Our target is a tetratricopeptide repeat protein from Gammaproteobacteria, or possibly one domain of it. The site runs across several helices, where aromatic and other nonpolar side chains lie among charged and polar ones.

Here is the target: MRTRINEAILLRKRGSHKESRQLLRTVLANSFYAASAHLNIAWSYDNEGKEQQAIEHYRLALKGPLSPNERFDALFGLASTYRSLGCYEDALDYFQQTITEFPSNLETQPFYAMCLYPFNLKMQVSISENYP

We begin with a 93-residue minibinder that faces it with helices 1 and 3: MTTEELLKELEKYGKEAENLVKELVKAKKEPDKSKETKEKIKELKKEIREVKEKIDKTIDILINGMPDLSDRERKELRGAKKEFAEIFAEVLE

Here is the predicted structure of the unmutated complex.
């Protein structure tokens, strides 16, 4: 099962997204690996810009057993995908959850800031446009 | 500089941009702009152009020069760069 997931990662990295997901779906019946398979399906959809499908699979991954690194990747990825959709409040919530669960990872804070500052700036510019 | 140090610098520049745009929006709202306010707007736009260059350069160094960033982190930095550029284009009109 881990070998299939590793092969699917290689397929995704070379742009073979449908083939990657087909291989990952063969893993979903195994409850021990299903969460990791969902995480990698989500990444594949993200790389194709299919954010809604990616979100669905990130959420399924987070319901099952993930290694700490995989859980970090799922939370960070979910936040990033919400930001890409313009769902900034959801994105900020998941970046904050990533910081809360992984406080020793100091690199997450700058990514939270890179979501927060453009969001705040967009609100400032929008308010200016609404005044005469 | 390390990846961590560059990310901290980027966070600083993002905060600086937020403060400068807030000041610019405030100055633009004055109903009868004095000569001093018009000069302040001009200076703020100059400072915003400077911080934009720092943001762009720092992101480019991170994406292209730092091998320890993940693919997801690189995607986030590209997204942030694009969003800052769109905002700065609007406020510098």
């Amino acid at each position: 099962m881990r070998t299939r997931i590793n092969e699917a990662i290689l397929l995704r990295k070379r742009g073979s997204h449908k083939e990657s997901r087909q291989l990952l779906r063969t893993v979903l019946a195994n409850s021990f690996y299903a969460a990791s398979a969902h995480l990698n399906i989500a990444w594949s959809y993200d790389n194709e810009g299919k954010e809604q499908q990616a979100i669905e699979h990130y959420r399924l991954a987070l319901k099952g057993p993930l290694s700490p690194n995989e859980r970090f990747d799922a939370l960070f990825g979910l936040a990033s995908t919400y930001r890409s959709l313009g769902c900034y409040e959801d994105a900020l919530d998941y970046f904050q959850q990533t910081i809360t669960e992984f406080p020793s990872n100091l690199e997450t804070q700058p990514f939270y800031a890179m979501c927060l500052y453009p969001f705040n700036l967009k609100m400032q510019v929008s308010i200016s446009e609404n005044y005469p | 500089m390390t990846t961590e140090e560059l990310l901290k610098e980027l966070e600083k520049y993002g905060k600086e941009a937020e403060n400068l745009v807030k000041e610019l929006v405030k100055a633009k709202k004055e109903p009868d702009k004095s000569k001093e306010t018009k000069e302040k707007i001009k200076e703020l736009k100059k400072e915003i152009r400077e911080v934009k260059e720092k943001i762009d350069k720092t992101i480019d160094i991170l994406i292209n020069g730092m091998p320890d960033l993940s693919d997801r982190e690189r995607k986030e930095l590209r997204g942030a760069k694009k969003e800052f550029a769109e905002i700065f284009a609007e406020v510098l009109e």

Every verdict on binding comes from a prediction of the interface, so structures and outcomes alike are computed rather than measured. Each variant is made from the best design so far, the working design, and compared with it.

## Variant 1: E11Q and E90H

On binder helix 1, E11 rests against target A113. On helix 3, E90 touches target V125, near the similarly charged E129. With both substituted, computed binding goes down. Q11 keeps its contact and H90 hydrogen-bonds to target E129, but binder F84 leaves target M114, which may outweigh the relief of repulsion.

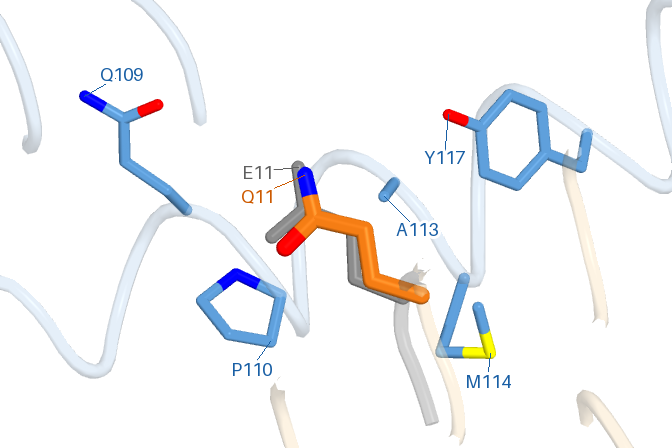
E11Q near target A113 and Y117, with the old side chain gray, the new one orange and target residues blue. Each close-up shows one of several predicted models, with close polar atoms joined by dashes; the discussion ignores those that don't recur across predictions.

## Variant 2: K22L

Binder K22, on helix 1, makes a backbone hydrogen bond with target Q124. Leucine here is predicted to improve binding, and we carry it forward. L22 lies against target L121 and Q124, suggesting that this patch rewards nonpolar packing more than it did the hydrogen bond.

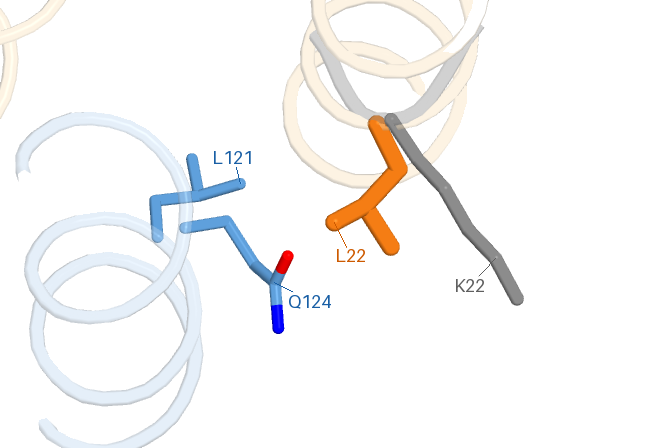
K22L beside target L121 and Q124.

## Variant 3: L7G and A80S

Early in binder helix 1, L7 nestles against target E107, P110 and F111, while A80 on helix 3 meets target M114. The pair brings a large predicted loss. S80 keeps its contact and adds a hydrogen bond to target R83, but G7 only grazes P110. Removing the leucine side chain is the likelier cause, particularly as glycine also tends to destabilize helices.

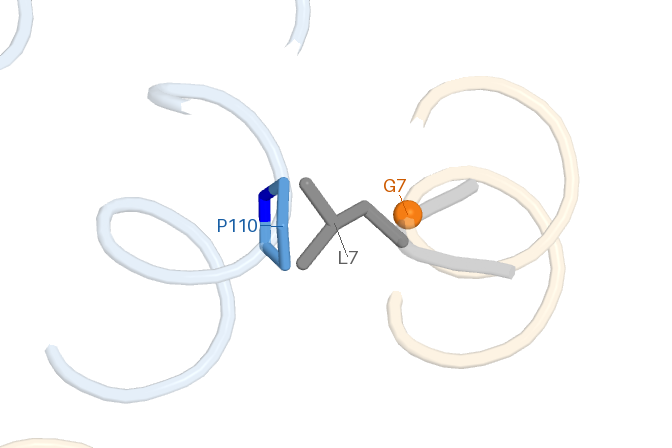
L7G near target P110, with the old binder laid onto the new pose.

## Variant 4: F84I

The ring of binder F84, on helix 3, sits against target M114, Y117 and P118. With isoleucine, computed binding goes down sharply. No reliable pose emerges, so we have no new contacts to read. Presumably a shorter, branched side chain cannot cover the surface the ring does.

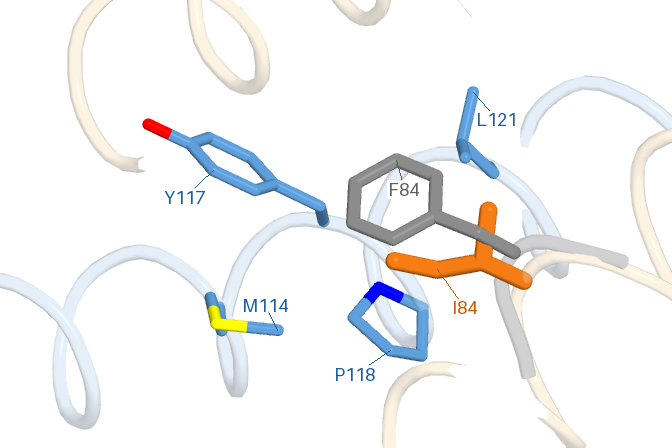
F84I with target M114, Y117, P118 and L121.

## Variant 5: E73M and E83D

Both glutamates belong to binder helix 3. E73 lies on target F76 and F111, close to the negative E107. E83 forms a salt bridge with target R83, hydrogen-bonds to Y88, and touches P118 and K122. The result is a predicted gain, and both substitutions join the working design.

M73 now contacts target F72, F76 and F111, while D83 preserves the salt bridge and hydrogen bond. Methionine plausibly suits this aromatic patch better than an acid beside another acid, though we cannot separate the two substitutions.

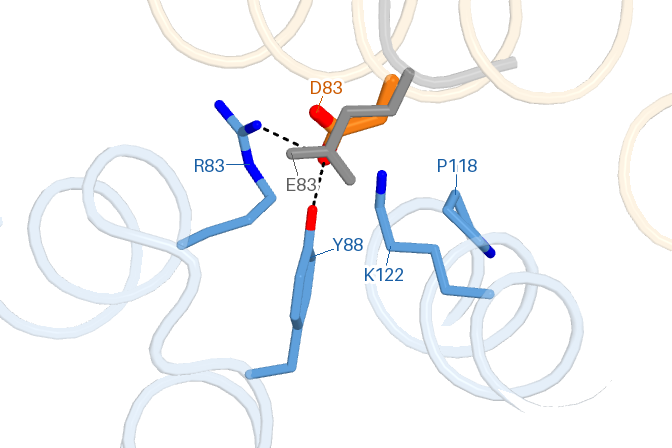
E83D among target R83, Y88, P118 and K122.

## Variant 6: E11L and E18Y

Back on binder helix 1, E11 touches target P110 and A113, and E18 lies along target Y117 and L121 while hydrogen-bonding to N120. This variant scores far below the working design. L11 makes only glancing contact, and Y18 keeps its neighbors but loses the hydrogen bond. Binder F84 also slips off target Y117. Added hydrophobicity apparently cannot make up for a poorer fit.

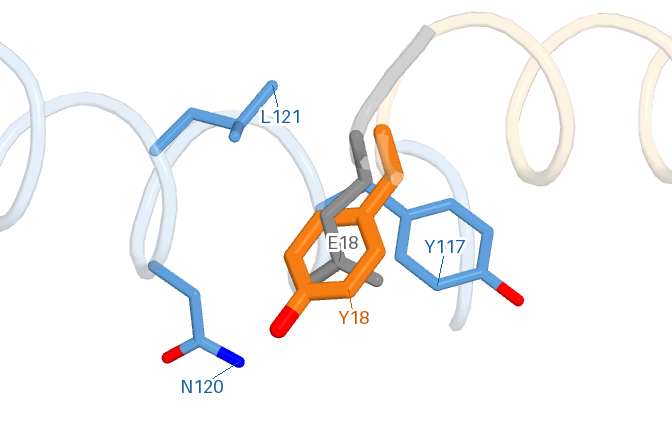
E18Y beside target Y117, N120 and L121.

## Variant 7: V25I and E90Q

Binder V25, on helix 1, just brushes target Q124 and S128, while E90 touches target V125 and E129. Computed binding is essentially unchanged, so we keep neither substitution. I25 settles against target Q124 and V125, and Q90 retains V125 without the charge conflict. Perhaps this end of the interface contributes little.

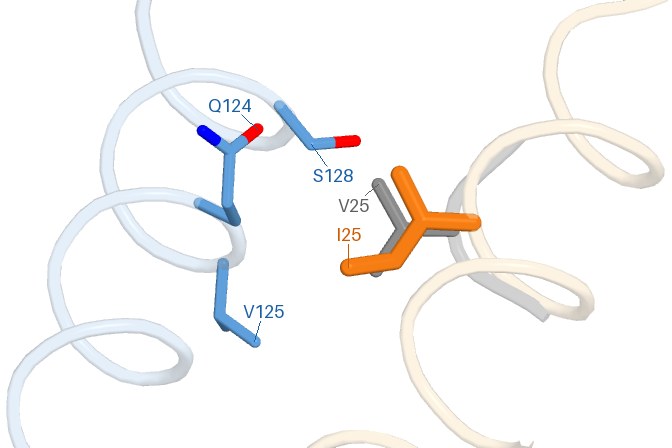
V25I near target Q124, V125 and S128.

## Variant 8: R72Y and M73L

On binder helix 3, R72 forms a salt bridge with target D46, hydrogen-bonds to S80, and touches F76 and G77. Its neighbor M73 occupies the target's phenylalanine patch. Together, the substitutions are predicted to impair binding severely. Y72 touches target W43 and F76 without the arginine's polar bonds, and L73 no longer reaches target F72. Branched leucine may fit less well than flexible methionine, but either substitution could contribute.

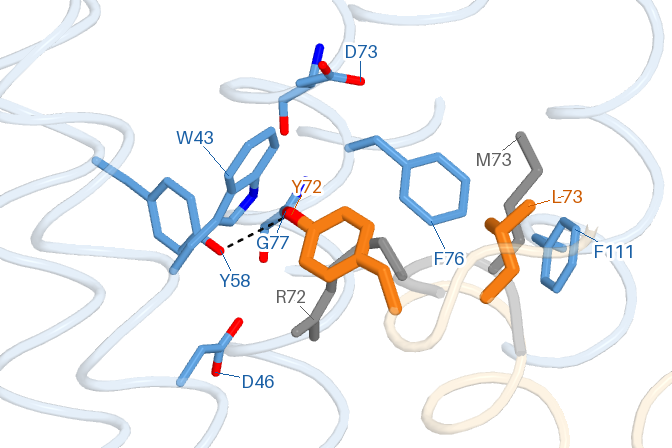
R72Y and M73L with target W43, D46, F76 and F111.

## Variant 9: L7V and M73L

Binder L7 and M73 approach target F111 from different helices, with L7 also covering target E107 and P110, and M73 target F72 and F76. Computed binding goes far down. The model cannot place this binder with confidence, so contacts offer no explanation. Shortening the reach of both side chains may undermine their shared patch.

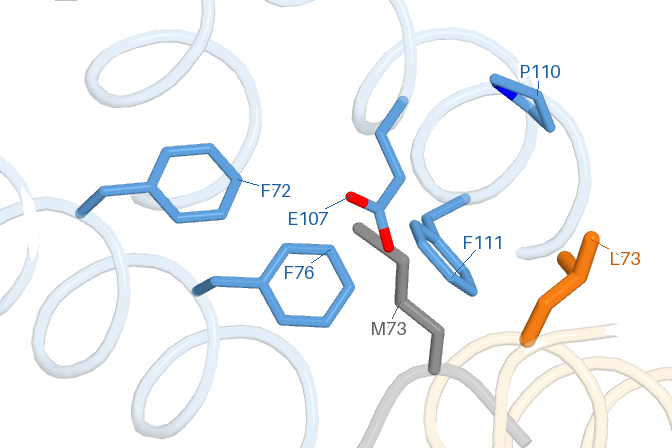
M73L with target F72, F76 and F111.

## Variant 10: G14L and D83L

G14, on binder helix 1, scarcely meets target M114 and Y117, whereas D83 bonds to target R83 and Y88. Two leucines give a large predicted loss. L14 makes fuller contact, but L83 can form neither the salt bridge nor the hydrogen bond, and binder E86 loses its bridge to target K122. The missing polar bonds are a likely cause, though bulk at position 14 may also explain why binder F84 leaves target Y117.

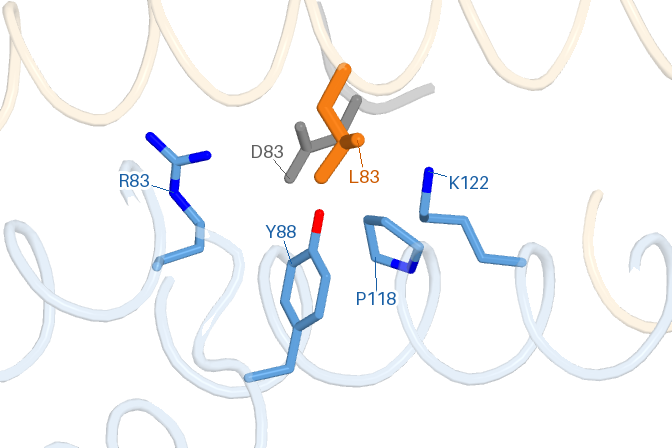
D83L among target R83, Y88, P118 and K122.

## Variant 11: E18D and K28R

Binder E18 touches target Y117 and L121 and hydrogen-bonds to N120. Farther along helix 1, K28 has no lasting partner. This pair scores below the working design. R28 finds no partner either, D18 retains only target Y117, and binder L22 loses its packing. Glutamate's extra length seems to matter at position 18.

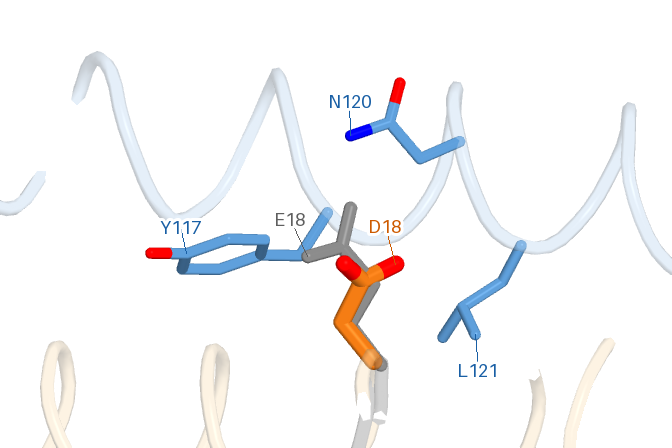
E18D beside target Y117, N120 and L121.

## Variant 12: R72Y and E76D

Binder R72, as we saw, pairs with target D46. One turn along, binder E76 bonds to target S80 and R83 and touches F76, F95 and F111. Computed binding goes up, and we carry both substitutions forward.

Y72 now nestles among target W43, Y58, D73, F76 and G77. D76 keeps the polar bonds, and binder K75 gains contact with target W43 and a hydrogen bond to S80. Recall that the same tyrosine accompanies a large predicted loss beside L73. Its value appears to depend on its neighbors: retaining M73, shortening residue 76, or both may let the ring settle in.

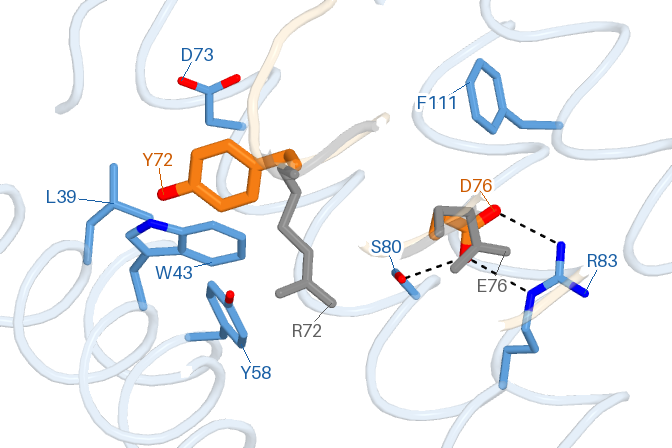
E76D and R72Y with target W43, Y58, D73, S80 and R83.

## Variant 13: A17W and A80Q

These binder alanines make only faint contact, A17 on helix 1 with target L121, and A80 with target R83 and M114. Enlarging them leaves computed binding about level, and the alanines stay. W17 leans on target L121 and Q80 on M114, while binder V91 loses target V125. The extra contact seems to offer no net benefit.

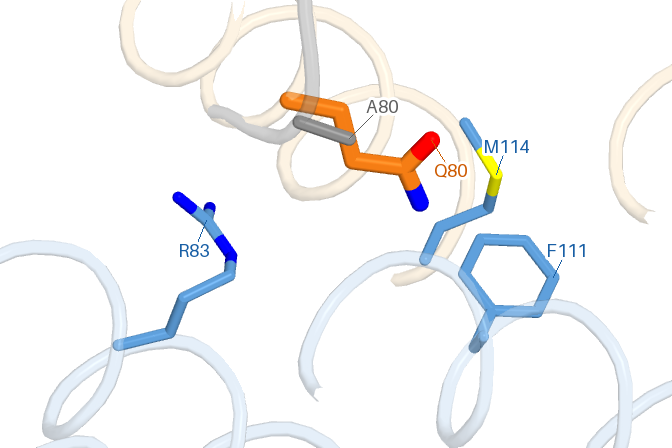
A80Q near target R83, F111 and M114.

## Variant 14: L10V and E11F

On binder helix 1, L10 meets target M114, and E11 meets P110 and A113. Here we get a steep predicted loss. V10 still touches M114, but F11 retains only A113. Farther away, binder L22, I87 and V91 lose contact with target L121, P118 and V125, respectively, hinting that the substitutions shift how both helices sit.

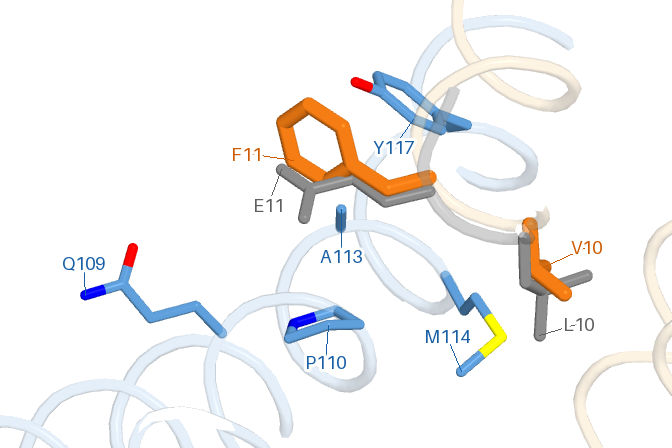
E11F and L10V with target P110, A113 and M114.

## Variant 15: A80T

Binder A80 lies just within reach of target R83 and M114. Threonine scores about even with the working design and is not adopted. T80 rests on M114, and backbone hydrogen bonds appear between binder helix 3 and target R83, but binder V91 leaves target V125. These small changes may cancel.

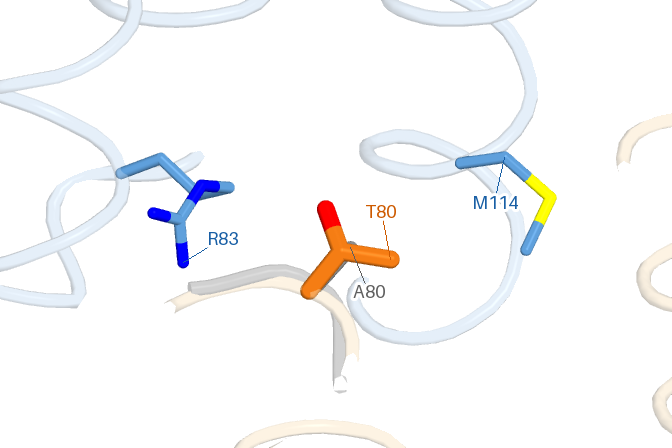
A80T beside target R83 and M114.

## Variant 16: E86K

Binder E86, on helix 3, forms a salt bridge with target K122. Reversing its charge makes little predicted difference, and the glutamate stays. K86 has no persistent target contact, so this bridge looks dispensable, perhaps because water competes well for those charges.

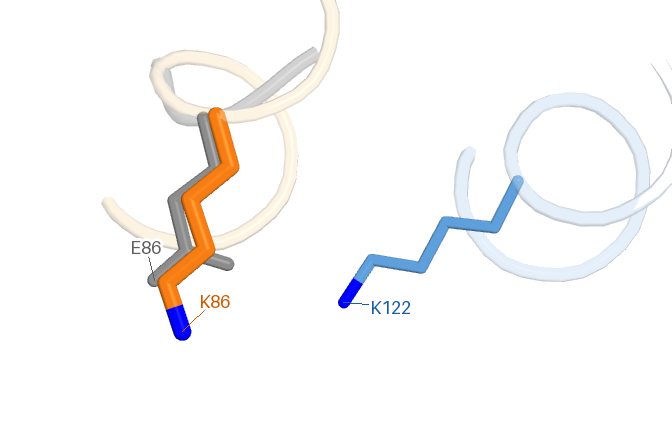
E86K near target K122.

## Variant 17: L7Y and A80L

Binder L7 covers target E107, P110 and F111, while A80 skims target R83 and M114. The larger side chains are predicted to impair binding greatly, and no dependable pose results. Since position 80 accepts glutamine and threonine, we might suspect that tyrosine crowds position 7, although this pair cannot establish that.

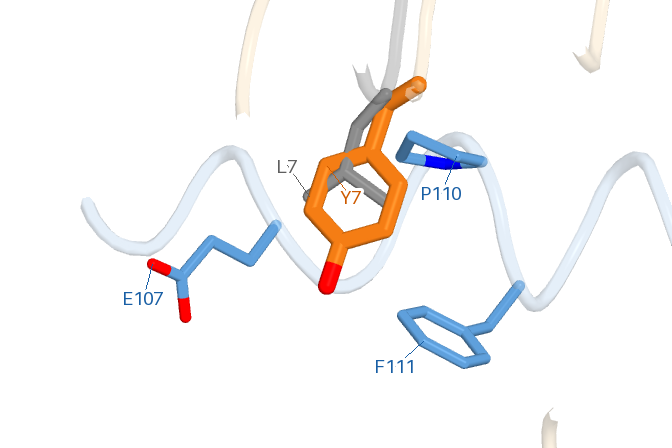
L7Y with target E107, P110 and F111.

## Variant 18: A17G and F84R

Binder A17 lightly touches target L121, and F84 spans target M114, Y117 and P118. Computed binding goes down heavily. R84 retains only Y117, G17 makes little contact, and binder K15, E18 and L22 lose packing. A charge probably suits this nonpolar patch poorly, and glycine may also loosen helix 1.

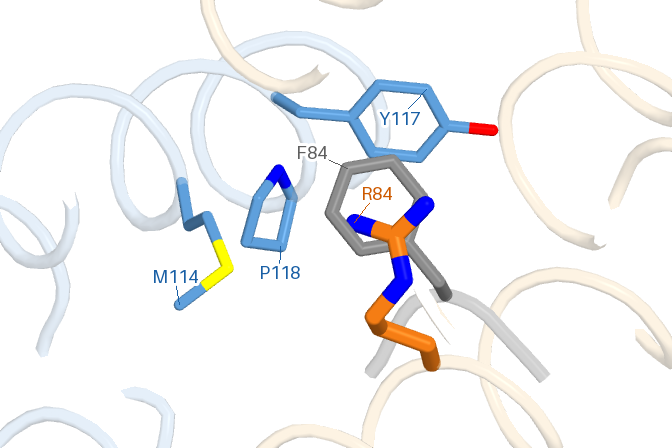
F84R beside target M114, Y117 and P118.

## Variant 19: V21I and E90N

V21, on binder helix 1, contacts target L121, and E90 lies on target V125 near E129. Predicted binding holds roughly steady, so the working design stands. I21 keeps the same partner and N90 has no stable one, again suggesting that position 90 matters little.

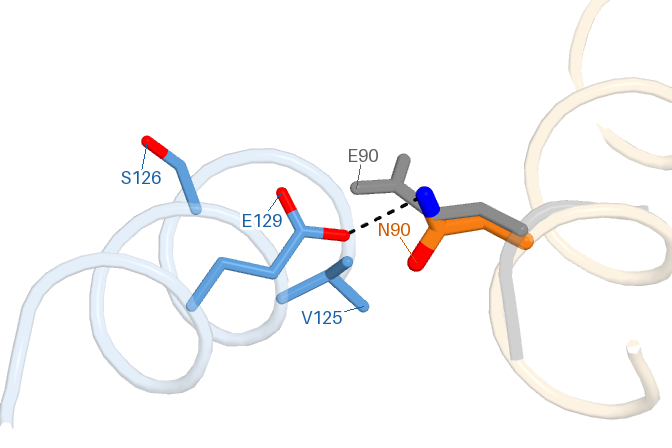
E90N near target V125, S126 and E129.

## What the target wants

The best design overall carries K22L, R72Y, E73M, E76D and E83D. Its computed binding is far above the start's, and its interface is confidently predicted.

Here is its sequence: MTTEELLKELEKYGKEAENLVLELVKAKKEPDKSKETKEKIKELKKEIREVKEKIDKTIDILINGMPDLSDYMRKDLRGAKKDFAEIFAEVLE

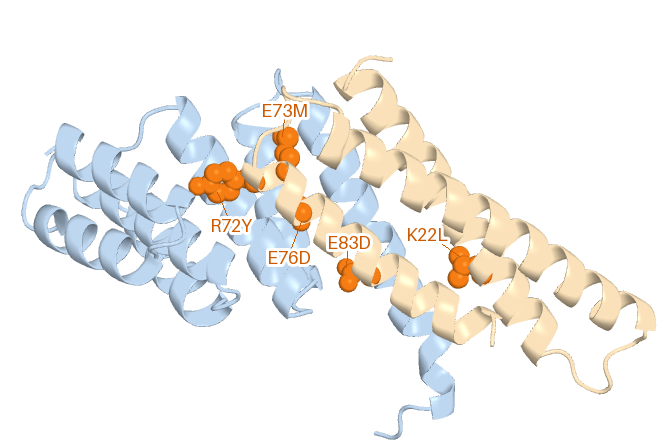
The final complex, with the target pale blue, the binder pale orange and side chains that differ from the start as orange spheres.

On binder helix 3, the predictions favor methionine at 73 against the target's phenylalanines, and phenylalanine at 84 over target M114, Y117 and P118. They favor tyrosine at 72 near target W43 when binder M73 and D76 accompany it. Short acids at 76 and 83 share target R83 and hydrogen-bond to target S80 and Y88.

On helix 1, they favor leucine at 7 against target P110 and F111, leucine at 22 against target L121, and a glutamate at 18 long enough to reach target N120. Binder L10 and E11 are best retained, although they are only ever changed alongside another residue. Positions 21, 25, 80, 86 and 90 look more tolerant.

The predictions argue against shrinking or enlarging binder L7, replacing the ring at 84, putting leucine at 73, or removing the acid at 83. Of these warnings, only the one at 84 rests on an isolated substitution. Throughout, the modelled target favors side chains matched in shape and polarity to each patch, and extra contact alone does not ensure a predicted gain.